Student: The target is a DUF4262 domain-containing protein from Mycobacteriaceae, possibly just one domain of it: MCSDYYDLLQGKIRKAGWTVQYVESDRPPYAYTIGLHDWDVPELLITGVSRQRGLRLLDAVARKLVSGEVLTPGQQVSLPDGPLVEVVEVGHPDVHMGWAVAFGGPDIEALQLVWADGRGRWPWSAQFVDGRATQPVLGCRTLGASWP

The starting binder is a nanobody: QVQLQESGGGLVQAGGSLRLSCAASGNSFILHNMGWYRQAPGKERELVASIRRSGRANYADSVKGRFTISRDNAKNTVYLQMNSLKPEDTAVYYCAAPVTPLRPGEIMTRSDVDYWGQGTQVTVSS

The two are predicted to dock like this:
């Protein structure tokens, strides 16, 4: 009974290379990948999105990673037909990404795609009072390597 | 861009041990498979061992049980511990890395390699 969902996920991973888990029970909801670890690339996570948007954005970035593109914490990337994002390393994948940990182990590396809203505001922007409540950031920002 | 720098080669008596290191710099090596190849005079460069970011290793039959590949992702370094060395192990040893992640379960081949180190000489005397 408990293993039925595991087998379903395993089947999806074998077929597509990875799958996306959506978590609606939390507020706000979030999505994360399962299976990218076996490609030697980080798992991906996004918060504060609908199921469809989360699946679309995570899958698009996953395809970039498995094609050899590199994402680094602190990097900002403009997604085609999508938002500007900043990459944040997830501090506790074992807390937030249970199925990714079940398949990849407790030491998986994971990156959150933190997106700017339609007004260009980030969850941490001073003028965005409820930004972190709307889009929880599950790690600490990495400042650029060349900062003083 | 990835830059690979080998160290630890040298002259050693048969039965001895050496530990090779390969320090990787740049942004792409934190995502990749890495490996060691070797080339003896007059021979083709051959895979010795490879290791995935997860730590899963693969070995050529000729070195299995004697050589151990490992990696330290925090230091961006891969190691090759070579024990029970034989004169047949004499070669230039090259660190190797592909640009593109390999599919789950795939083993690195020479055609996958995009970055090579300069090589370090290992000579095993009888």
């Amino acid at each position: 009974m408990c293993s039925d969902y595991y087998d379903l996920l395993q089947g999806k991973i074998r077929k597509a290379g990875w799958t996306v888990q959506y978590v609606e029970s939390d507020r706000p909801p979030y999505a994360y990948t399962i299976g990218l670890h076996d490609w030697d690339v980080p798992e991906l996570l996004i918060t504060g999105v609908s199921r469809q948007r989360g699946l679309r954005l995570l899958d698009a970035v996953a395809r970039k990673l498995v094609s050899g593109e590199v994402l680094t914490p602190g990097q900002q990337v403009s997604l085609p037909d999508g938002p500007l994002v900043e990459v944040v390393e997830v501090g506790h994948p074992d807390v937030h990404m249970g199925w990714a940990v079940a398949f990849g182990g407790p030491d998986i590396e994971a990156l959150q795609l933190v997106w700017a809203d339609g007004r260009g505001r980030w969850p941490w922007s001073a003028q965005f009072v409820d930004g972190r409540a709307t889009q929880p950031v599950l790690g600490c920002r990495t400042l650029g390597a060349s900062w003083p | 861009q990835v830059q690979l720098q080998e160290s630890g080669g040298g002259l050693v008596q048969a039965g001895g041990s050496l530990r090779l290191s390969c320090a990787a710099s740049g942004n792409s090596f934190i995502l990749h498979n890495m490996g060691w190849y070797r080339q003896a005079p007059g021979k083709e460069r051959e895979l010795v061992a490879s290791i995935r970011r997860s730590g899963r290793a693969n070995y050529a039959d000729s070195v299995k049980g004697r050589f151990t590949i490992s990696r330290d992702n925090a230091k961006n370094t891969v190691y090759l511990q070579m024990n029970s060395l034989k004169p047949e192990d004499t070669a230039v040893y090259y660190c190797a890395a592909p640009v593109t992640p390999l599919r789950p379960g795939e083993i690195m081949t020479r055609s996958d390699v995009d970055y090579w180190g300069q090589g370090t000489q290992v000579t095993v005397s009888s």

Where does it sit?

Tutor: On helical target residues His37 to Trp39 and Leu65 to Ser67, the loops following them, and nearby strand residues Gln75 and Glu109. Numbering is sequential along each chain, without an antibody scheme. All structures and effects here are computed predictions and may not reflect real binding. Each mutant is compared with the parent sequence, the best design so far.

Student: What do His32→Tyr and Asn33→Val do in CDR1?

Tutor: This mutant is expected to be a weaker binder. Tyr32 rests against the target's Asp40 and Val41, where histidine only grazed Asp40, but valine cannot make Asn33's side-chain hydrogen bond to Asp40. Either mutation, or their combination, could be responsible.

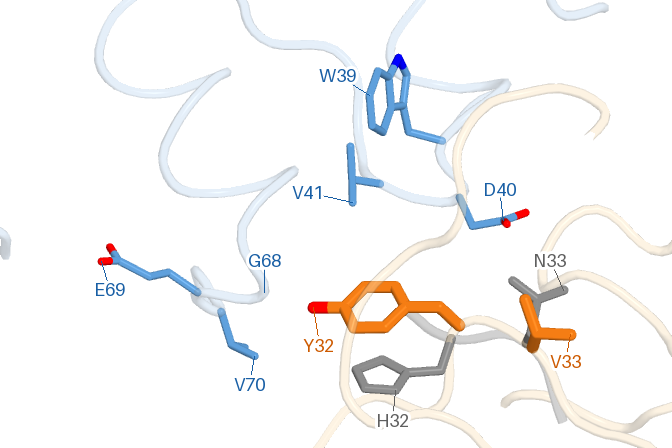
His32→Tyr and Asn33→Val near target Asp40 and Val41, with old side chains gray, new ones orange and target residues blue. Only one of the repeated predictions is pictured each time, with dashes for its possible hydrogen bonds; some don't hold up in repeat predictions, and the text doesn't count them.

Student: And Val99→Ala with Glu106→Ala in CDR3?

Tutor: Predicted binding is about the same, so the parent sequence stays. Position 99 only brushes the target's Gly68 either way, and neither residue at 106 makes lasting contact.

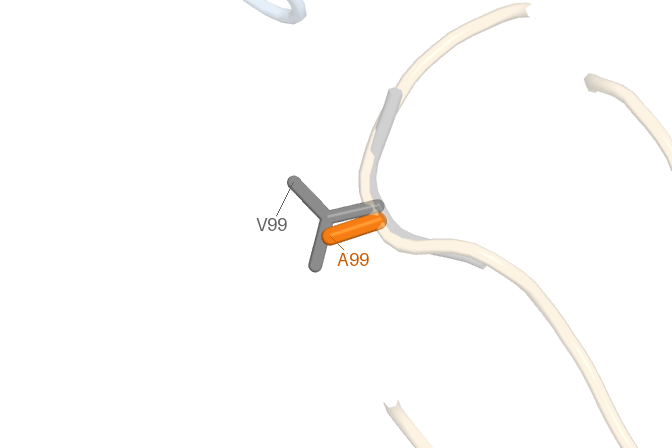
Val99→Ala, with no target residue close enough to draw.

Student: What about Arg53→Asn in CDR2 with Thr100→Asn in CDR3?

Tutor: A much weaker binder is expected, with no reliable placement on the target. Arg53 lay against target Asp40, hydrogen-bonded to it through the backbone and formed a salt bridge with Glu109. Short, neutral asparagine cannot replace that bridge. Thr100 only skimmed the target, so I suspect position 53 more.

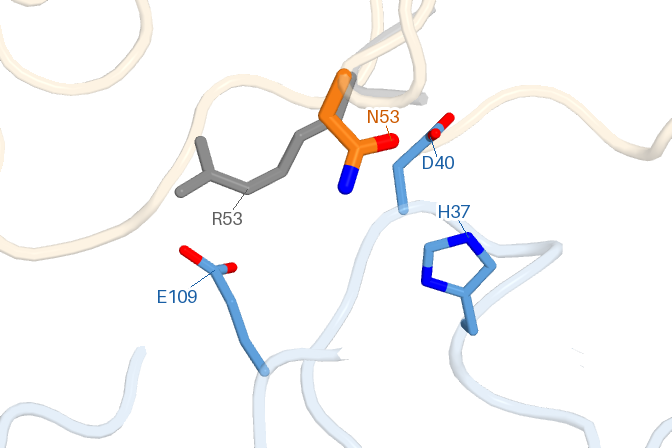
Arg53→Asn, overlaid on the parent's pose, with target His37, Asp40 and Glu109.

Student: Suppose we combine Ser28→Met, Arg52→His and Arg103→Met?

Tutor: That is expected to bind far more weakly, and its position is uncertain. Arg52 formed a salt bridge with target Asp40 and a hydrogen bond to the Asp38 backbone; histidine is shorter and mostly uncharged. Arg103's contact with target Trp39 may matter too, whereas Ser28 hardly reached Val70.

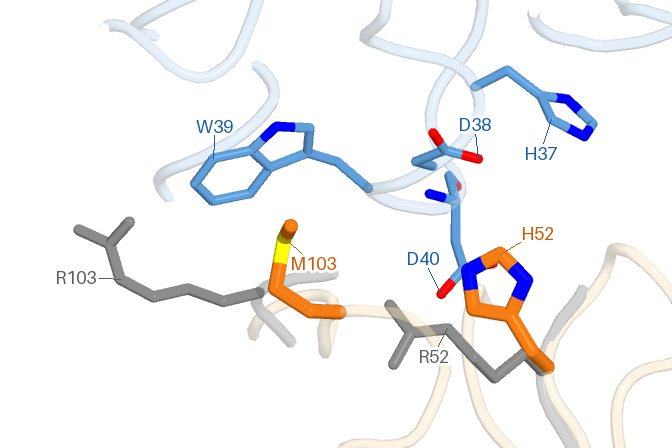
Arg52→His and Arg103→Met, overlaid on the parent's pose, with target His37 to Asp40.

Student: How about Asn33→Arg and Ser54→Phe?

Tutor: The prediction is a much weaker binder with no settled pose. Asn33 hydrogen-bonded to target Asp40, and Ser54 lightly touched His37 and Asp40. Arginine might seem to suit an aspartate, but both replacements are bulky and may crowd this spot.

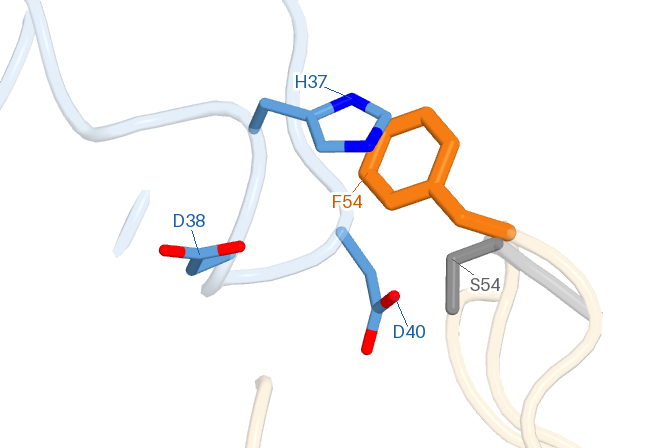
Ser54→Phe, overlaid on the parent's pose, with target His37, Asp38 and Asp40.

Student: What if Arg52→His comes with Pro104→His?

Tutor: Expected binding falls sharply, and no dependable pose emerges. Besides Arg52's charge, the binder gives up the rigid proline ring that sat against target Asp38 and Trp39. Both mutations affect the same short stretch of target.

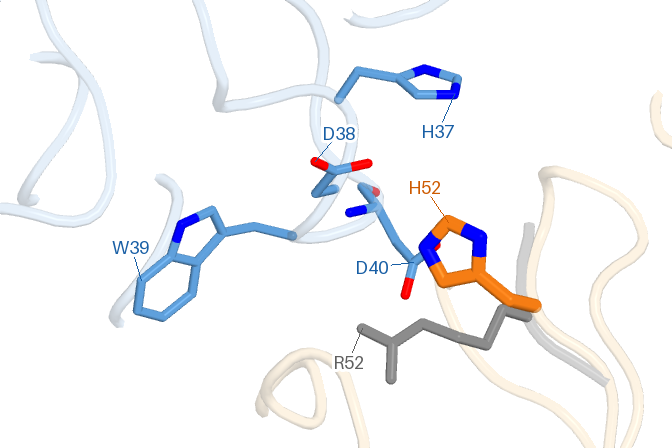
Arg52→His, overlaid on the parent's pose, with target His37 to Asp40.

Student: And Leu31→Phe with Ser54→Asn?

Tutor: This one is expected to be a far weaker binder, without a convincing placement. Leu31 had no stable contact, and Ser54 only grazed target His37 and Asp40, so the contacts don't explain it. Altered loop shape is one possibility.

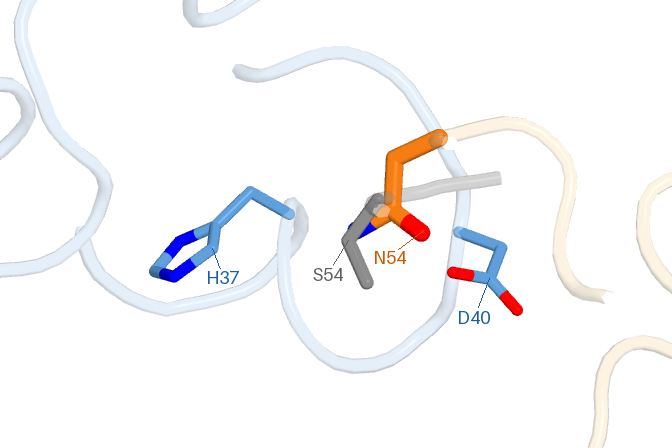
Ser54→Asn beside target His37 and Asp40.

Student: What happens with Ile30→Leu, Arg52→Leu and Arg103→Pro?

Tutor: We expect a much weaker binder whose pose is unresolved. Ile30 had no consistent contact, but leucine at 52 can supply neither the salt bridge to target Asp40 nor the hydrogen bond to Asp38. Proline also replaces the long side chain lying against Trp39 and may bend CDR3.

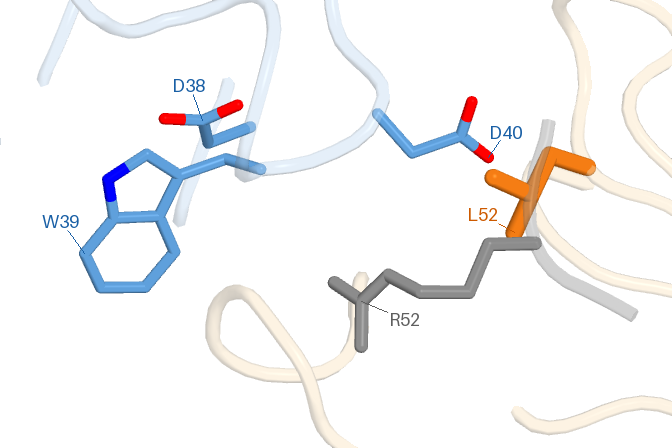
Arg52→Leu with target Asp38, Trp39 and Asp40.

Student: How does Asn33→Val fare with Glu106→Ala?

Tutor: It is expected to be a stronger binder and becomes the parent sequence. Val33 only brushes target Asp40, so Asn33's hydrogen bond appears dispensable, and in this design His32 hydrogen-bonds to the Asp40 backbone. Position 106 still has no stable contact. Removing its negative charge might help near an acidic site, though it brought no gain alongside Val99→Ala.

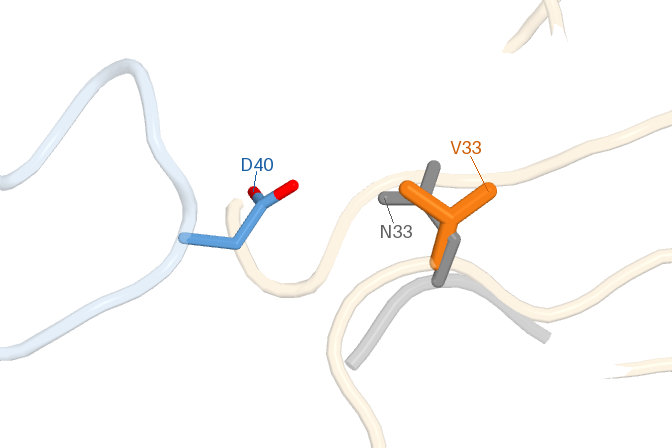
Asn33→Val beside target Asp40.

Student: And adding His32→Tyr and Val99→Ala to that?

Tutor: The expected result is a stronger binder, so both are kept. Tyr32 gives up histidine's hydrogen bond but spreads its larger ring over target Asp40 and Val41. Ala99 loses a faint contact with target Gly68, while the binder's Thr100 now settles against it. Tyr32 with Val33 was predicted weaker without the alanines at 99 and 106, so these mutations seem to depend on one another.

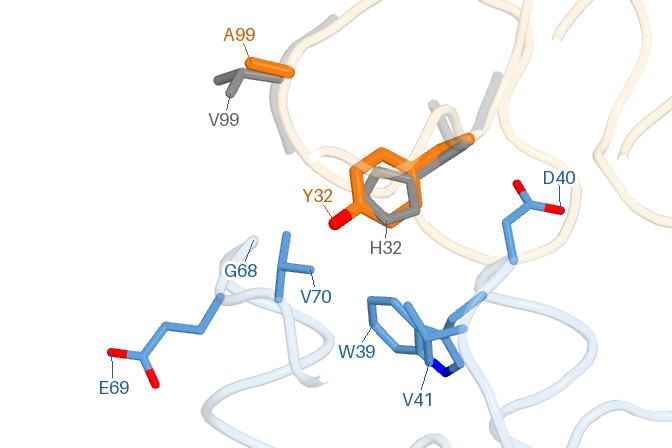
His32→Tyr and Val99→Ala near target Trp39 to Val41 and Gly68 to Val70.

Student: What about Ser28→Arg, Phe29→Leu and Asp114→Ser?

Tutor: Together they are expected to make a stronger binder, and they join the parent sequence. Arg28 grazes target Val70, as serine did, and also Gln75. Positions 29 and 114 have no lasting contact before or after. These contacts explain little, though a more positive binder may suit the acidic site.

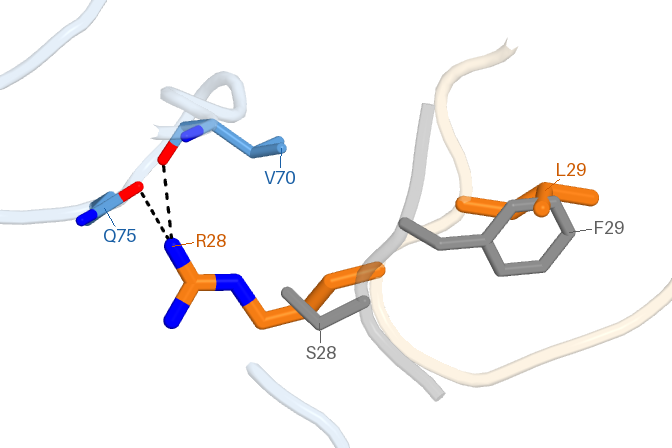
Ser28→Arg and Phe29→Leu with target Val70 and Gln75.

Student: Now Ile30→Lys, Thr100→Ala and Leu102→Phe?

Tutor: A far weaker binder is expected. Ile30 rests on target Val70 in the parent sequence; lysine keeps that contact and even adds a salt bridge to Glu109. However, Ala100 only skims Ser67 and Gly68, where threonine fitted closely, and Phe102 merely brushes Asp38 and Trp39. The new charge pair apparently cannot make up for the other changes.

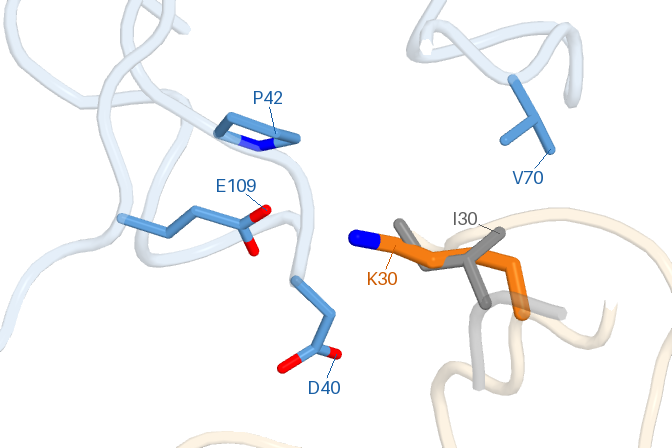
Ile30→Lys with target Asp40, Val70 and Glu109.

Student: And Ile30→Lys with Pro104→Asn?

Tutor: This is also expected to bind much more weakly. Lys30 still meets target Val70, but now neither it nor the binder's Arg53 bridges to Glu109. Asn104 gains a backbone hydrogen bond with target Asp38, which proline cannot donate, yet loses the contact with Trp39. Covering that aromatic ring may be worth more.

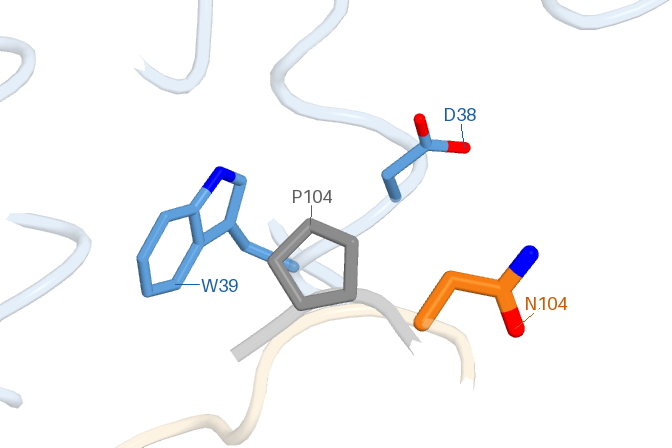
Pro104→Asn with target Asp38 and Trp39.

Student: What do Arg28→Ser, Arg53→Tyr and Pro101→Met give?

Tutor: They give what is expected to be a much weaker binder, with no trustworthy pose. Arg28 was peripheral, but tyrosine lacks Arg53's charge for target Glu109. Pro101 nestled among target Trp39, Val41 and Val66, and methionine, although hydrophobic, may be too long and flexible there.

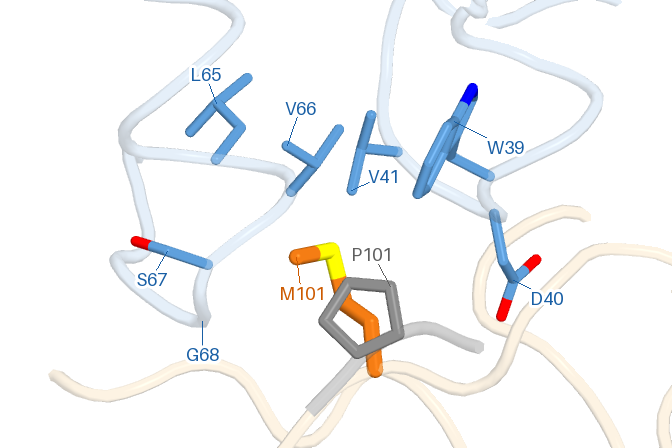
Pro101→Met with target Trp39, Val41 and Val66.

Student: How about Arg28→Thr, Tyr32→His and Pro101→Ala?

Tutor: Predicted binding is far weaker, and the nanobody shifts. Ala101 keeps target Trp39 and Val66, gaining a backbone hydrogen bond to the latter, while His32 bonds to the Asp40 backbone. Neither covers Val41 any longer, and Thr28 drifts out of contact. The binder's Leu29 replaces Ile30 on target Val70, and Arg53 loses its hydrogen bond and salt bridge. The larger side chains probably helped hold the pose.

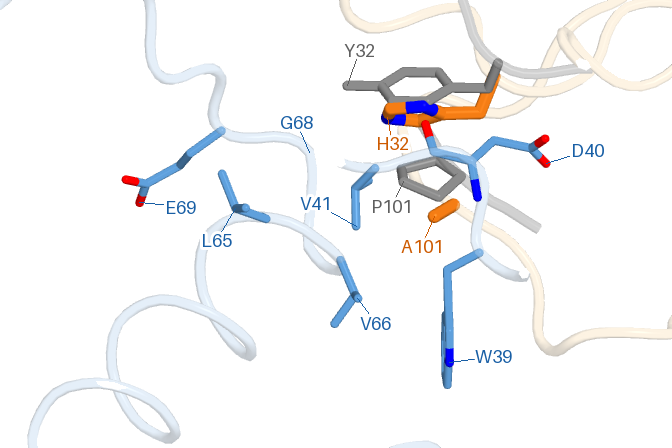
Pro101→Ala and Tyr32→His with target Trp39, Asp40, Val41 and Val66.

Student: And Arg53→Phe with Arg103→Ser?

Tutor: The expectation is a much weaker binder that cannot be placed reliably. Phenylalanine cannot form a salt bridge with target Glu109, and serine is probably too short to lie along Trp39 as Arg103 did.

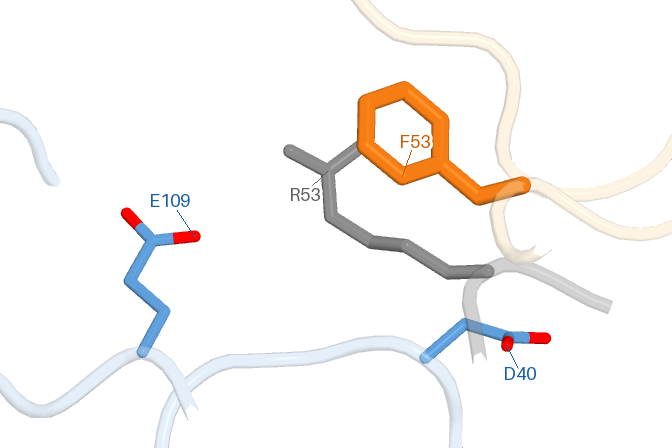
Arg53→Phe with target Asp40 and Glu109.

Student: What about Arg28→Ser with Leu102→Ile?

Tutor: It is expected to bind about equally well, so the parent sequence is unchanged. Ser28 loses the light contacts with target Val70 and Gln75, and Ile102 stays marginal, grazing Asp38 and Trp39. Elsewhere, the binder's Val33 gains a backbone hydrogen bond to target Asp40, and its Arg56 a salt bridge to Asp38. Arg28 therefore looks dispensable here.

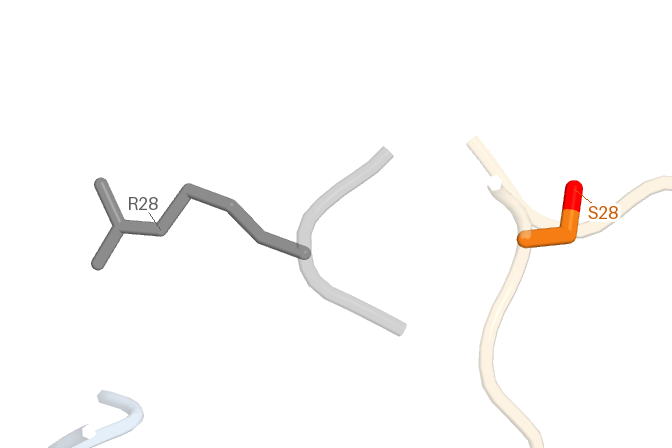
Arg28→Ser, with the parent overlaid on the new pose and no target residue close enough to draw.

Student: And Arg28→Asn, Arg52→Tyr and Ser54→Gln?

Tutor: This mutant is expected to be a weaker binder. Tyr52 still leans on target Asp40 but loses arginine's salt bridge and hydrogen bond. Gln54 keeps serine's contact with target His37 and adds hydrogen bonds to Asp38 and Asp40, perhaps compensating in part, so position 54 can accommodate some larger residues. Asn28 makes no stable contact, the binder's Tyr32 leaves target Val41, and its Arg53 loses the bridge to Glu109.

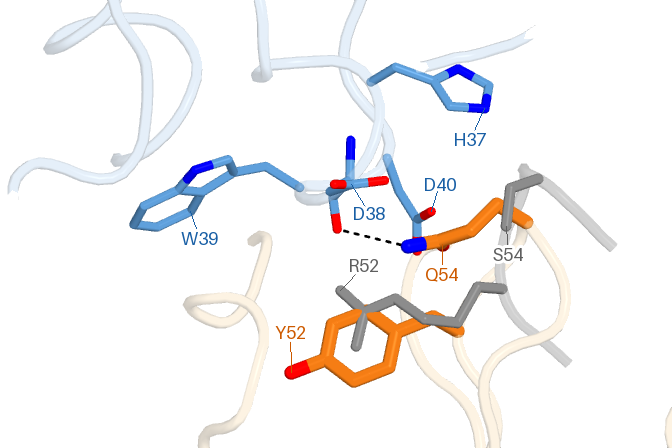
Ser54→Gln and Arg52→Tyr with target His37 to Asp40.

Student: Which design comes out best?

Tutor: The one carrying Ser28→Arg, Phe29→Leu, His32→Tyr, Asn33→Val, Val99→Ala, Glu106→Ala and Asp114→Ser. It is expected to be a much stronger binder than the start, with a confidently modelled interface: QVQLQESGGGLVQAGGSLRLSCAASGNRLILYVMGWYRQAPGKERELVASIRRSGRANYADSVKGRFTISRDNAKNTVYLQMNSLKPEDTAVYYCAAPATPLRPGAIMTRSDVSYWGQGTQVTVSS

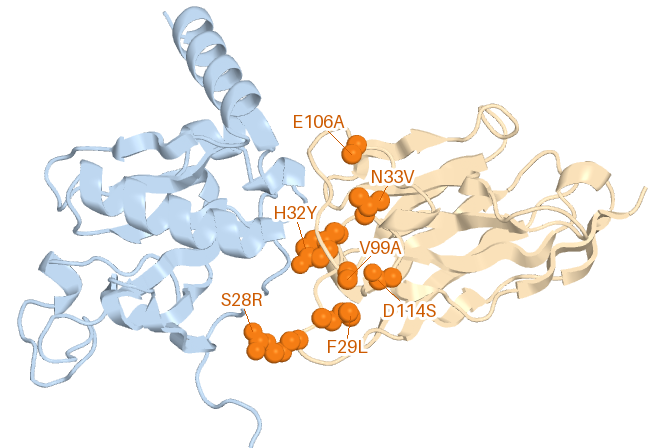
The final complex, with the target pale blue, the binder pale orange and mutated side chains as orange spheres.

Student: So what does this target want?

Tutor: The predictions favor long, positive side chains at its acidic residues: the binder's Arg52 for target Asp40 and the Asp38 backbone, and Arg53 for Glu109. On the nonpolar surface, they favor compact Pro101 among target Trp39, Val41 and Val66, with Arg103 and Pro104 also against Trp39. Around these, the binder's aromatic Tyr32 covers target Asp40 and Val41, hydrophobic Ile30 meets Val70, and the small polar Ser54 and Thr100 fit against His37 and Ser67–Gly68 respectively. Binder positions 28 and 102 look more tolerant.

Because mutations came in groups, individual roles remain inferences. Still, the predictions argue against neutral residues at binder positions 52 and 53, lysine at 30, replacing either contacting proline, and trading coverage of target Trp39 or Val41 for an extra hydrogen bond.